# Mutating a nanobody against a host attachment protein

The starting design is a nanobody whose three binding loops rest against a helix and neighbouring loops of its target, a host attachment protein from Gammaproteobacteria. Every structure and change in binding here comes from computation, not experiment.

Target: MRTHAGVWIDHRSAIVVILADGKSSTATIASQTEKPSRTSGGSHQREPWAHQSVVAEDHRDREYRHALTRFYEAVGKAIARADDLYLVGSGEARKELLHYLEEHDRFTGRVRESKPAQEMTEAEMVAETRRFYHLPMQEAS

Starting nanobody: EVQLVESGGGLVQTGDSLRLSCAASGSTISNRPMAWFRQAPGKQRELVARVGFLGKISYADFAKVRFTISRDTAKQTVYLQMSSLRPEDTAVYYCAVLIGGDRYWGQGTQVTVSS

The two are predicted to dock like this:
Amino acid sequence: MRTHAGVWIDHRSAIVVILADGKSSTATIASQTEKPSRTSGGSHQREPWAHQSVVAEDHRDREYRHALTRFYEAVGKAIARADDLYLVGSGEARKELLHYLEEHDRFTGRVRESKPAQEMTEAEMVAETRRFYHLPMQEAS
Amino acid sequence: EVQLVESGGGLVQTGDSLRLSCAASGSTISNRPMAWFRQAPGKQRELVARVGFLGKISYADFAKVRFTISRDTAKQTVYLQMSSLRPEDTAVYYCAVLIGGDRYWGQGTQVTVSS
Repeated sequence: MRTHAGVWIDHRSAIVVILADGKSSTATIASQTEKPSRTSGGSHQREPWAHQSVVAEDHRDREYRHALTRFYEAVGKAIARADDLYLVGSGEARKELLHYLEEHDRFTGRVRESKPAQEMTEAEMVAETRRFYHLPMQEAS
Repeated sequence: EVQLVESGGGLVQTGDSLRLSCAASGSTISNRPMAWFRQAPGKQRELVARVGFLGKISYADFAKVRFTISRDTAKQTVYLQMSSLRPEDTAVYYCAVLIGGDRYWGQGTQVTVSS
């Protein structure tokens, strides 16, 4: 039984499509780095420890990196059993994901393609993934 | 159902070289993450060298200069070439492979380096 994965990714979210046995599933994973930098009610704008701004800045940097790490881990778990990966999205996020997957041994399949792509909806990514993997078994070798 | 069998260990003297082999059967290792670990008596198992699913090789600090990991896909074998061996390299050396997110270990091979 062959399982194919398609992932669209940037630093804010990933759309994961899994195709197996004619069935498909889709999930969107948020990086949780989308806490508003705009002040729409921003809890982080008034740090209780403003006198320790250097410490607060280091804390935010660590939290951002931890959030990205958890994000890449979640994507890795979603595709861990896949035999193939079709990867599209932002150049930096794609490279960081692949580095994370290799560094942490989260993927054991084959990366079929990695290329840039603009933001997609879930429906668009499902269609794109199906198009990529339903490219034919019809080519004789 | 992958099986890993390490071999090539033994008793050697300080300064000697030794090549460990890890033969795989039951599944291909061509695009699989693989690693060598070691465990000295009374210590935790520690990474020695690894090769990732994209082929990137990395080493623990103590191994960077003296050890080389390689893979022969035709023989389905991973090697650890060890040189300039020291008594602190004495340990059981284990091969590991990741398949489908699960880690599989060999039985280990003893390396003992005498003064």

Numbering runs sequentially along each chain, not by an antibody scheme. In CDR2, Phe53 and Leu54 lie against the target helix, the backbone of positions 54 to 56 hydrogen-bonds to target Glu102, and Arg50 pairs with target Asp105. CDR1 and CDR3 meet at target Thr108, and CDR3's Asp102 forms a salt bridge with target Arg81.

Each design is made from the best one so far, called the template, and compared with it.

## Design 1: Gly52Ser/Leu54Ile

In CDR2, Gly52 grazes target Glu102, while Leu54 packs against target Leu98 and Glu102. Claim: this design is predicted to bind better than the template. Agree or disagree?

Result: Disagree; predicted binding is worse, and no reliable pose emerges. A side chain at 52 or a β-branched residue at 54 may distort the turn.

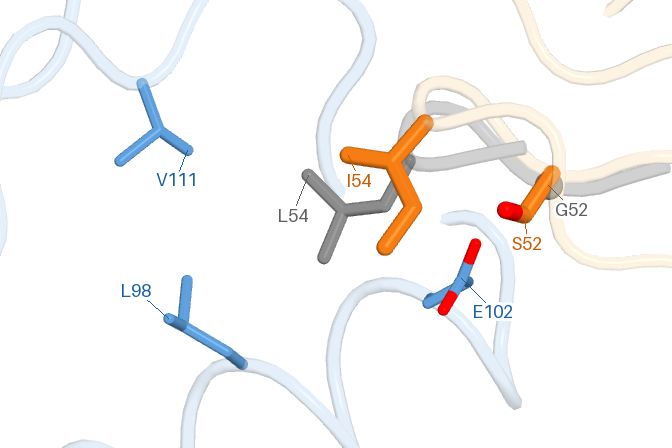
Leu54Ile and Gly52Ser on the template's pose near target Leu98, Glu102 and Val111, with old side chains gray, new ones orange and target residues blue. In every panel, a dashed line is a polar contact in that particular model; the text goes by what most predictions agree on, which may be fewer bonds.

## Design 2: Arg32Pro/Gly52Leu/Lys56Pro

CDR1's Arg32 brushes target Thr108, Gly52 grazes target Glu102, and Lys56 both packs against that glutamate and hydrogen-bonds to it through the backbone. Is this a predicted gain, loss or neutral change in binding?

Result: Loss, with no dependable placement. Proline lacks a backbone NH, so it may break the bond from position 56, though the other mutations could also contribute.

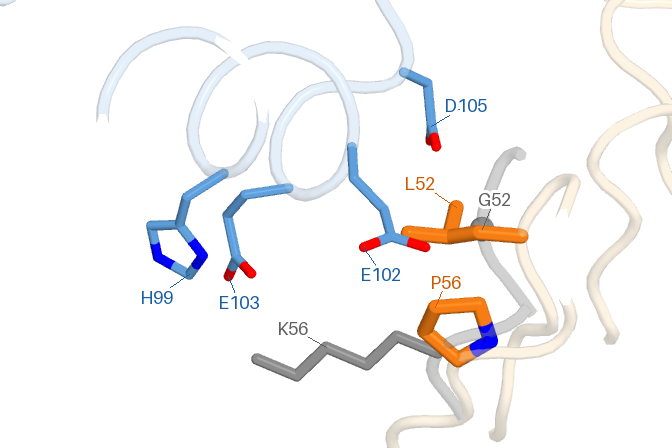
Lys56Pro and Gly52Leu on the template's pose near target Glu102, Glu103 and Asp105.

## Design 3: Arg32Pro/Pro33Met/Gly100Trp

Arg32 brushes target Thr108 and Pro33 rests against it. In CDR3, the Gly100 backbone hydrogen-bonds to target Arg81 and Thr108. Will these mutations let the nanobody engage more strongly?

Result: No, less strongly by prediction, and the pose is uncertain. Bulkier side chains may crowd target Thr108, or proline may reshape CDR1.

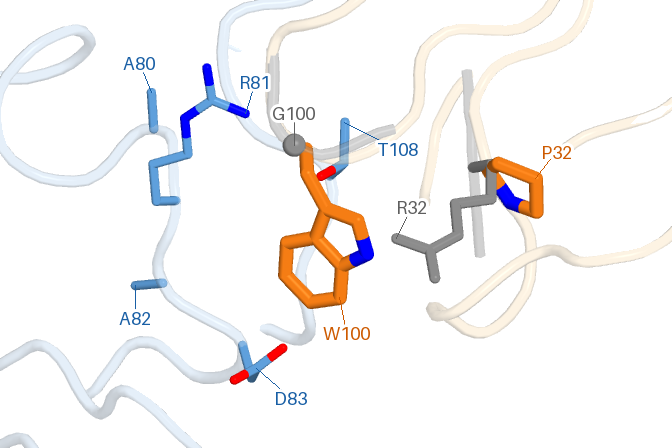
Gly100Trp and Arg32Pro on the template's pose near target Arg81, Asp83 and Thr108.

## Design 4: Arg50His/Phe53Lys

Arg50 forms a salt bridge with target Asp105, and Phe53 nestles among target Leu98, Leu101, Glu102, Phe107 and Val111. Would you expect the target to be held more firmly?

Result: No, less firmly in the model, which finds no convincing pose. Histidine is shorter and mostly uncharged, while lysine brings charge to a largely hydrophobic pocket. Either could be costly.

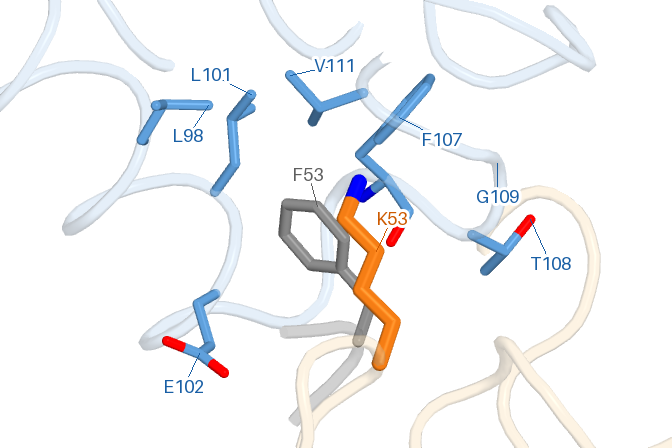
Phe53Lys on the template's pose among target Leu98, Leu101, Phe107 and Val111.

## Design 5: Asn31Thr/Phe53Leu/Lys56Arg

CDR1's Asn31 lightly touches target Gly109 and Arg110, Phe53 occupies the pocket, and Lys56 lies against target Glu102. Is this an upgrade for binding?

Result: No, it's a predicted downgrade, without a trustworthy pose. Leucine may fit the pocket less well than a flat ring, but its effect is not isolated.

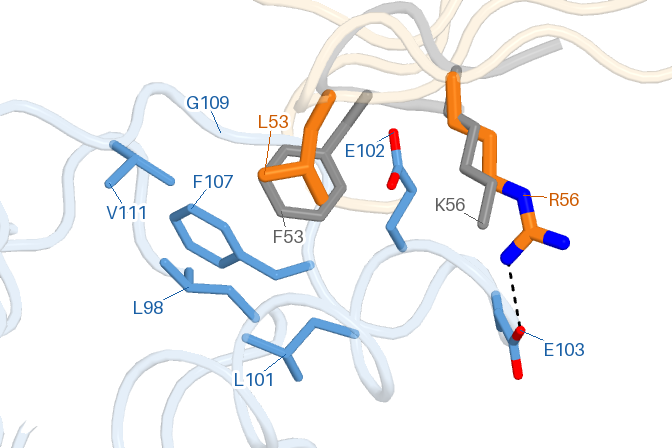
Phe53Leu and Lys56Arg near target Leu98, Glu102, Glu103 and Phe107.

## Design 6: Ile99Asn/Gly100Pro

In CDR3, Ile99 skims target Thr108, and Gly100 makes backbone hydrogen bonds to target Arg81 and Thr108. Is binding lower or higher afterwards?

Result: Predicted binding is much higher, and this becomes the template. Pro100 trades those bonds for packing against target Arg81, while Asn99 grazes target Asp83 and Thr108. In CDR1, Asn31 gains a backbone-to-backbone hydrogen bond with target Val111, and Arg32 settles against target Arg110 despite their like charges. A stiffer CDR3 may seat the whole nanobody better, though the two mutations share the credit.

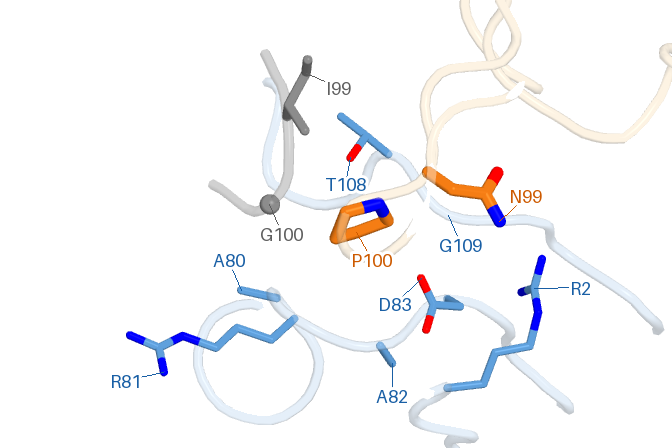
Gly100Pro and Ile99Asn near target Arg81, Asp83 and Thr108.

## Design 7: Arg32Tyr/Leu98Asp

Arg32 leans on target Arg110 and is also near positively charged target Arg2. The nanobody's own Leu98, in CDR3, just reaches target Thr108. Claim: this design binds better. Agree or disagree?

Result: Disagree; predicted binding is far worse, with no credible pose. Any relief of charge repulsion may be outweighed by lost arginine packing or the cost of shielding aspartate from water.

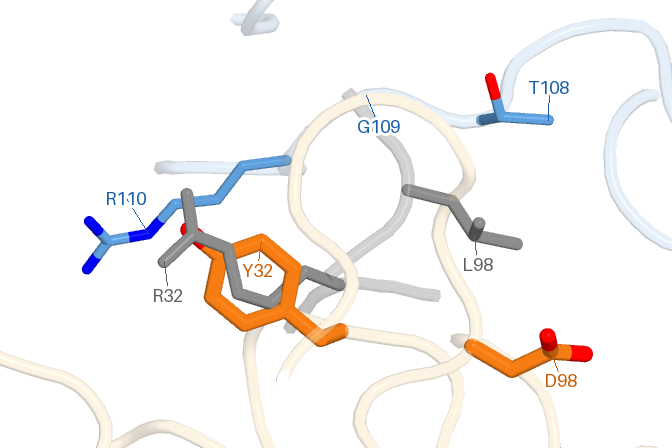
Arg32Tyr and Leu98Asp near target Thr108, Gly109 and Arg110.

## Design 8: Asn31Gln

Asn31 packs against target Arg110 and Val111, bonding to the Val111 backbone through both its backbone and its side chain. Gain, loss or neutral?

Result: A large predicted loss. Gln31 only brushes target Gly109, Arg110 and Val111, and both hydrogen bonds disappear. In this template, the extra methylene appears to upset the local fit.

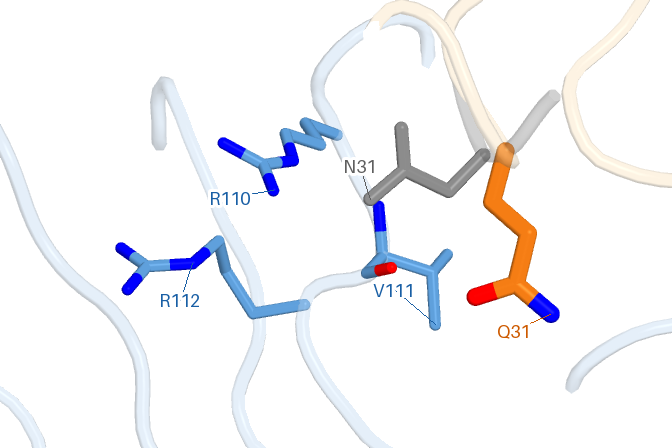
Asn31Gln beside target Arg110, Val111 and Arg112.

## Design 9: Pro33Ser

CDR1's Pro33 sits against target Thr108. Will serine let the nanobody engage more strongly?

Result: Yes, more strongly by prediction, so the template takes Ser33. Serine makes only light contact with target Phe107 and Thr108, but nanobody Leu98 now packs against Thr108, and Asn99 hydrogen-bonds to target Asp83. The smaller, more flexible residue may let CDR3 settle closer.

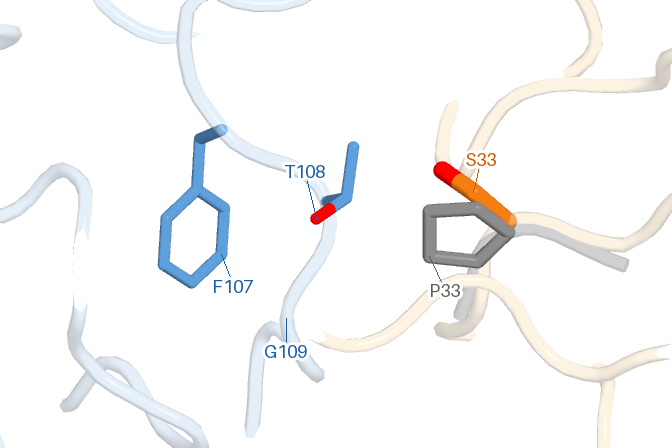
Pro33Ser near target Phe107, Thr108 and Gly109.

## Design 10: Phe53Leu/Pro100Thr/Gly101Tyr

Phe53 fills the pocket, with its backbone bonded to target Glu102. Pro100 rests on target Arg81, and the Gly101 backbone bonds to target Asp83. Do you expect a firmer hold?

Result: No, the predicted hold is far weaker, and no reliable pose is found. Losing the aromatic ring, reshaping the proline-glycine turn, or both could explain it.

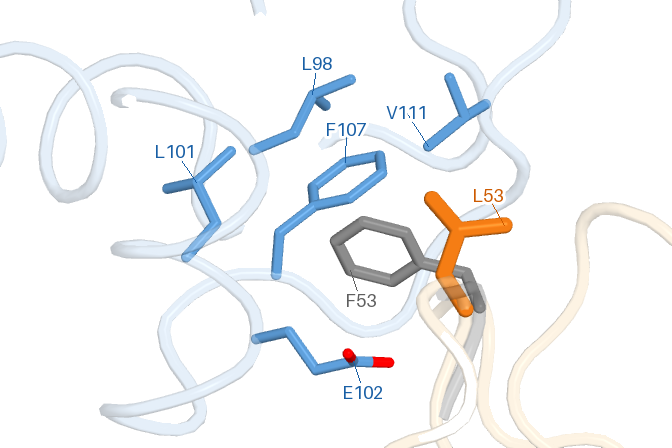
Phe53Leu on the template's pose among target Leu98, Leu101, Phe107 and Val111.

## Design 11: Arg32Tyr/Lys56Asn

Arg32 lies along target Arg110. Lys56 contacts target Glu102 and now also Glu103, with which it forms a salt bridge and a hydrogen bond. Is this an upgrade?

Result: No, it's a steep predicted downgrade. Tyr32 still packs against target Arg110, but Asn56 keeps only the Glu102 contacts. Nanobody Leu98 gains a backbone bond to target Thr108, while Asn31 and Asn99 each lose a hydrogen bond and Phe53 slips off target Leu101. Short, neutral asparagine plausibly suits this acidic helix poorly, although Tyr32 may share the blame.

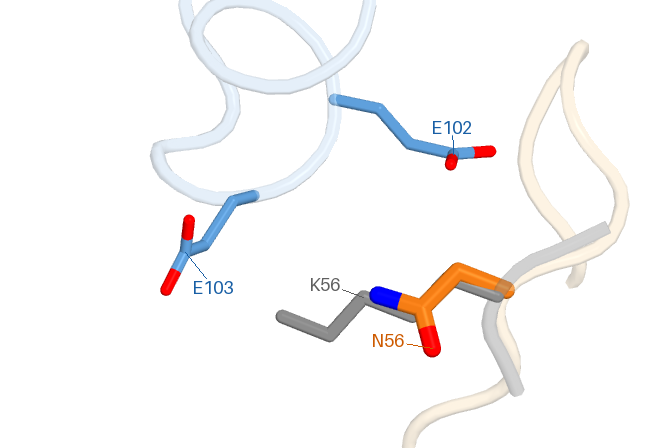
Lys56Asn beside target Glu102 and Glu103.

## Design 12: Phe53Tyr/Pro100Tyr/Gly101Arg

Phe53 sits in the pocket, Pro100 against target Arg81, and Gly101 bonds to target Asp83. Is binding lower or higher with these mutations?

Result: Much lower, as predicted by the model. Tyr53 hydrogen-bonds to the target Phe107 backbone but loses target Leu98 and Leu101. Tyr100 bonds to target Arg81, and Arg101 reaches target Met1 and Thr3 and forms a salt bridge with Asp83. Nanobody Leu98 and Asn99 lose their holds on target Thr108 and Asp83. The new polar contacts apparently cannot repay the lost packing.

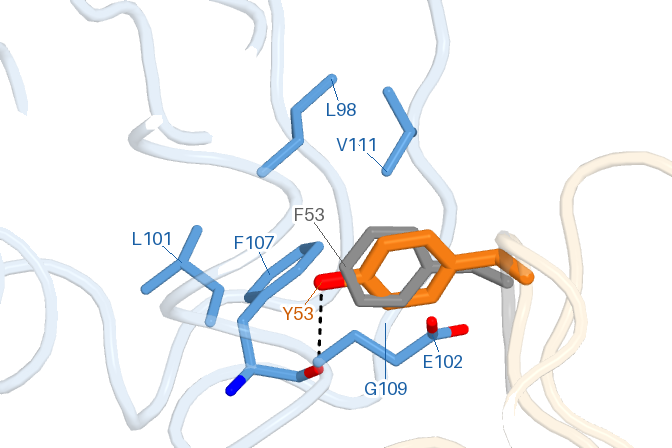
Phe53Tyr among target Leu98, Leu101, Phe107 and Val111.

## Design 13: Asn31Gln/Arg103Met

Asn31 contacts target Arg110 and hydrogen-bonds to the Val111 backbone, while CDR3's Arg103 has no lasting target contact. Claim: this design binds better. Agree or disagree?

Result: Agree, predicted binding improves, and both mutations enter the template. Gln31 keeps the backbone pairing and packing with target Val111, and Pro100 gains target Gly109. Arg32's charge no longer sits close to target Arg110, but Asn99 and Gly101 lose their bonds to target Asp83. Met103 makes no steady contact. Since Asn31Gln fared badly in design 8, its effect seems to depend on context, perhaps Ser33 or Met103; the contacts do not settle which.

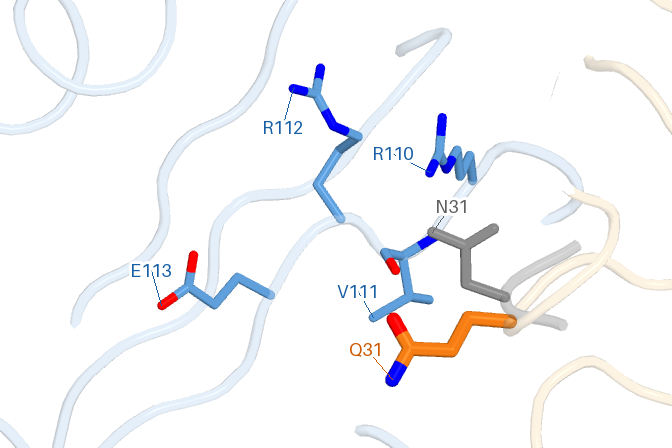
Asn31Gln beside target Arg110, Val111 and Arg112.

## Design 14: Thr28Asp/Arg50Lys/Ser58Thr

CDR1's Thr28 grazes target Arg110. In CDR2, Arg50 pairs with target Asp105, and Ser58 makes no steady contact. Gain, loss or neutral?

Result: A predicted gain, giving a new template. Lys50 preserves the salt bridge, while Asp28 and Thr58 have no persistent target contacts. Gln31 gains packing against target Arg110, and Pro100 loses it with target Thr108. These small shifts do not clearly explain the improvement.

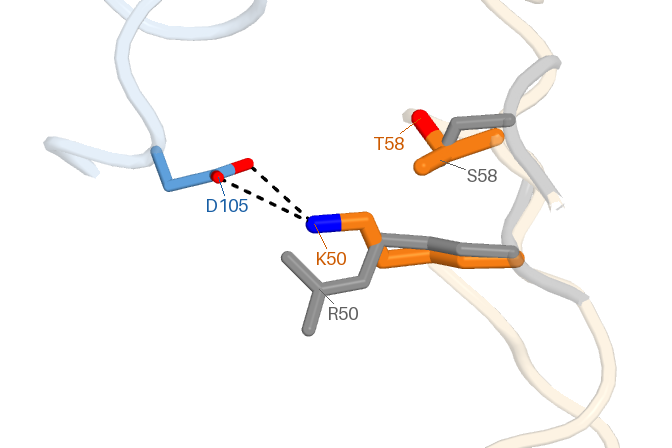
Arg50Lys and Ser58Thr, shown with target Asp105.

## Design 15: Phe53Met/Leu98Lys/Met103Arg

Phe53 occupies the pocket, nanobody Leu98 rests against target Thr108, and Met103 has no steady contact. Will these mutations strengthen engagement?

Result: No, predicted engagement is far weaker, and the pose is unresolved. Flexible methionine may be a poor substitute for the ring, and lysine puts charge at a packing site.

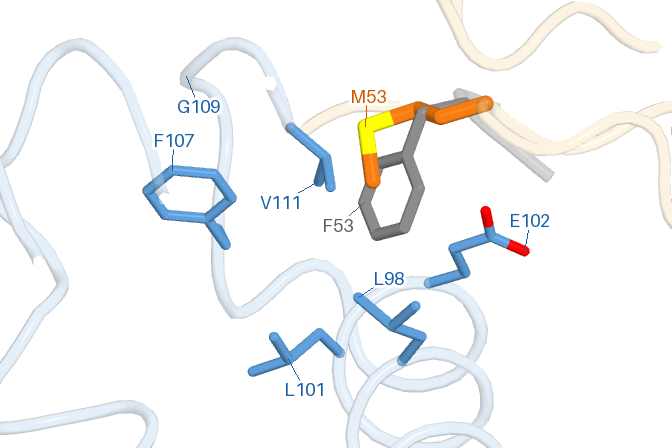
Phe53Met among target Leu98, Leu101, Phe107 and Val111.

## What this target wants

Design 14 is the best overall, with a confidently modelled interface and predicted binding far better than the start. It carries Thr28Asp/Asn31Gln/Pro33Ser/Arg50Lys/Ser58Thr/Ile99Asn/Gly100Pro/Arg103Met.

Final nanobody: EVQLVESGGGLVQTGDSLRLSCAASGSDISQRSMAWFRQAPGKQRELVAKVGFLGKITYADFAKVRFTISRDTAKQTVYLQMSSLRPEDTAVYYCAVLNPGDMYWGQGTQVTVSS

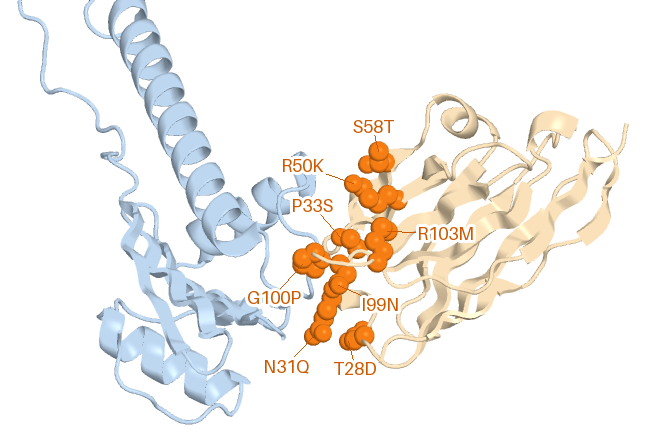
The whole final complex, with the target pale blue, the nanobody pale orange and side chains that differ from the start as orange spheres.

In CDR2, the predictions favor phenylalanine at 53 for the hydrophobic pocket, leucine beside it, and a backbone from 53 to 56 able to bond to target Glu102. They also favor positive side chains at 50 and 56, facing target Asp105 and Glu103.

In CDR1, they favor an amide residue at 31 whose backbone pairs with target Val111, with the better length depending on context. Arginine at 32 packs against target Arg110, and serine outperforms proline at 33. In CDR3, they favor leucine at 98 against target Thr108, followed by asparagine and then a proline that packs against target Arg81, Asp83 and Gly109.

The predictions discourage replacing Phe53 or Lys56, adding charge at 98, and placing bulky residues at 100 or 101, although each was tried only alongside other mutations. Extra hydrogen bonds and salt bridges seem a poor trade when they cost the packing already in place.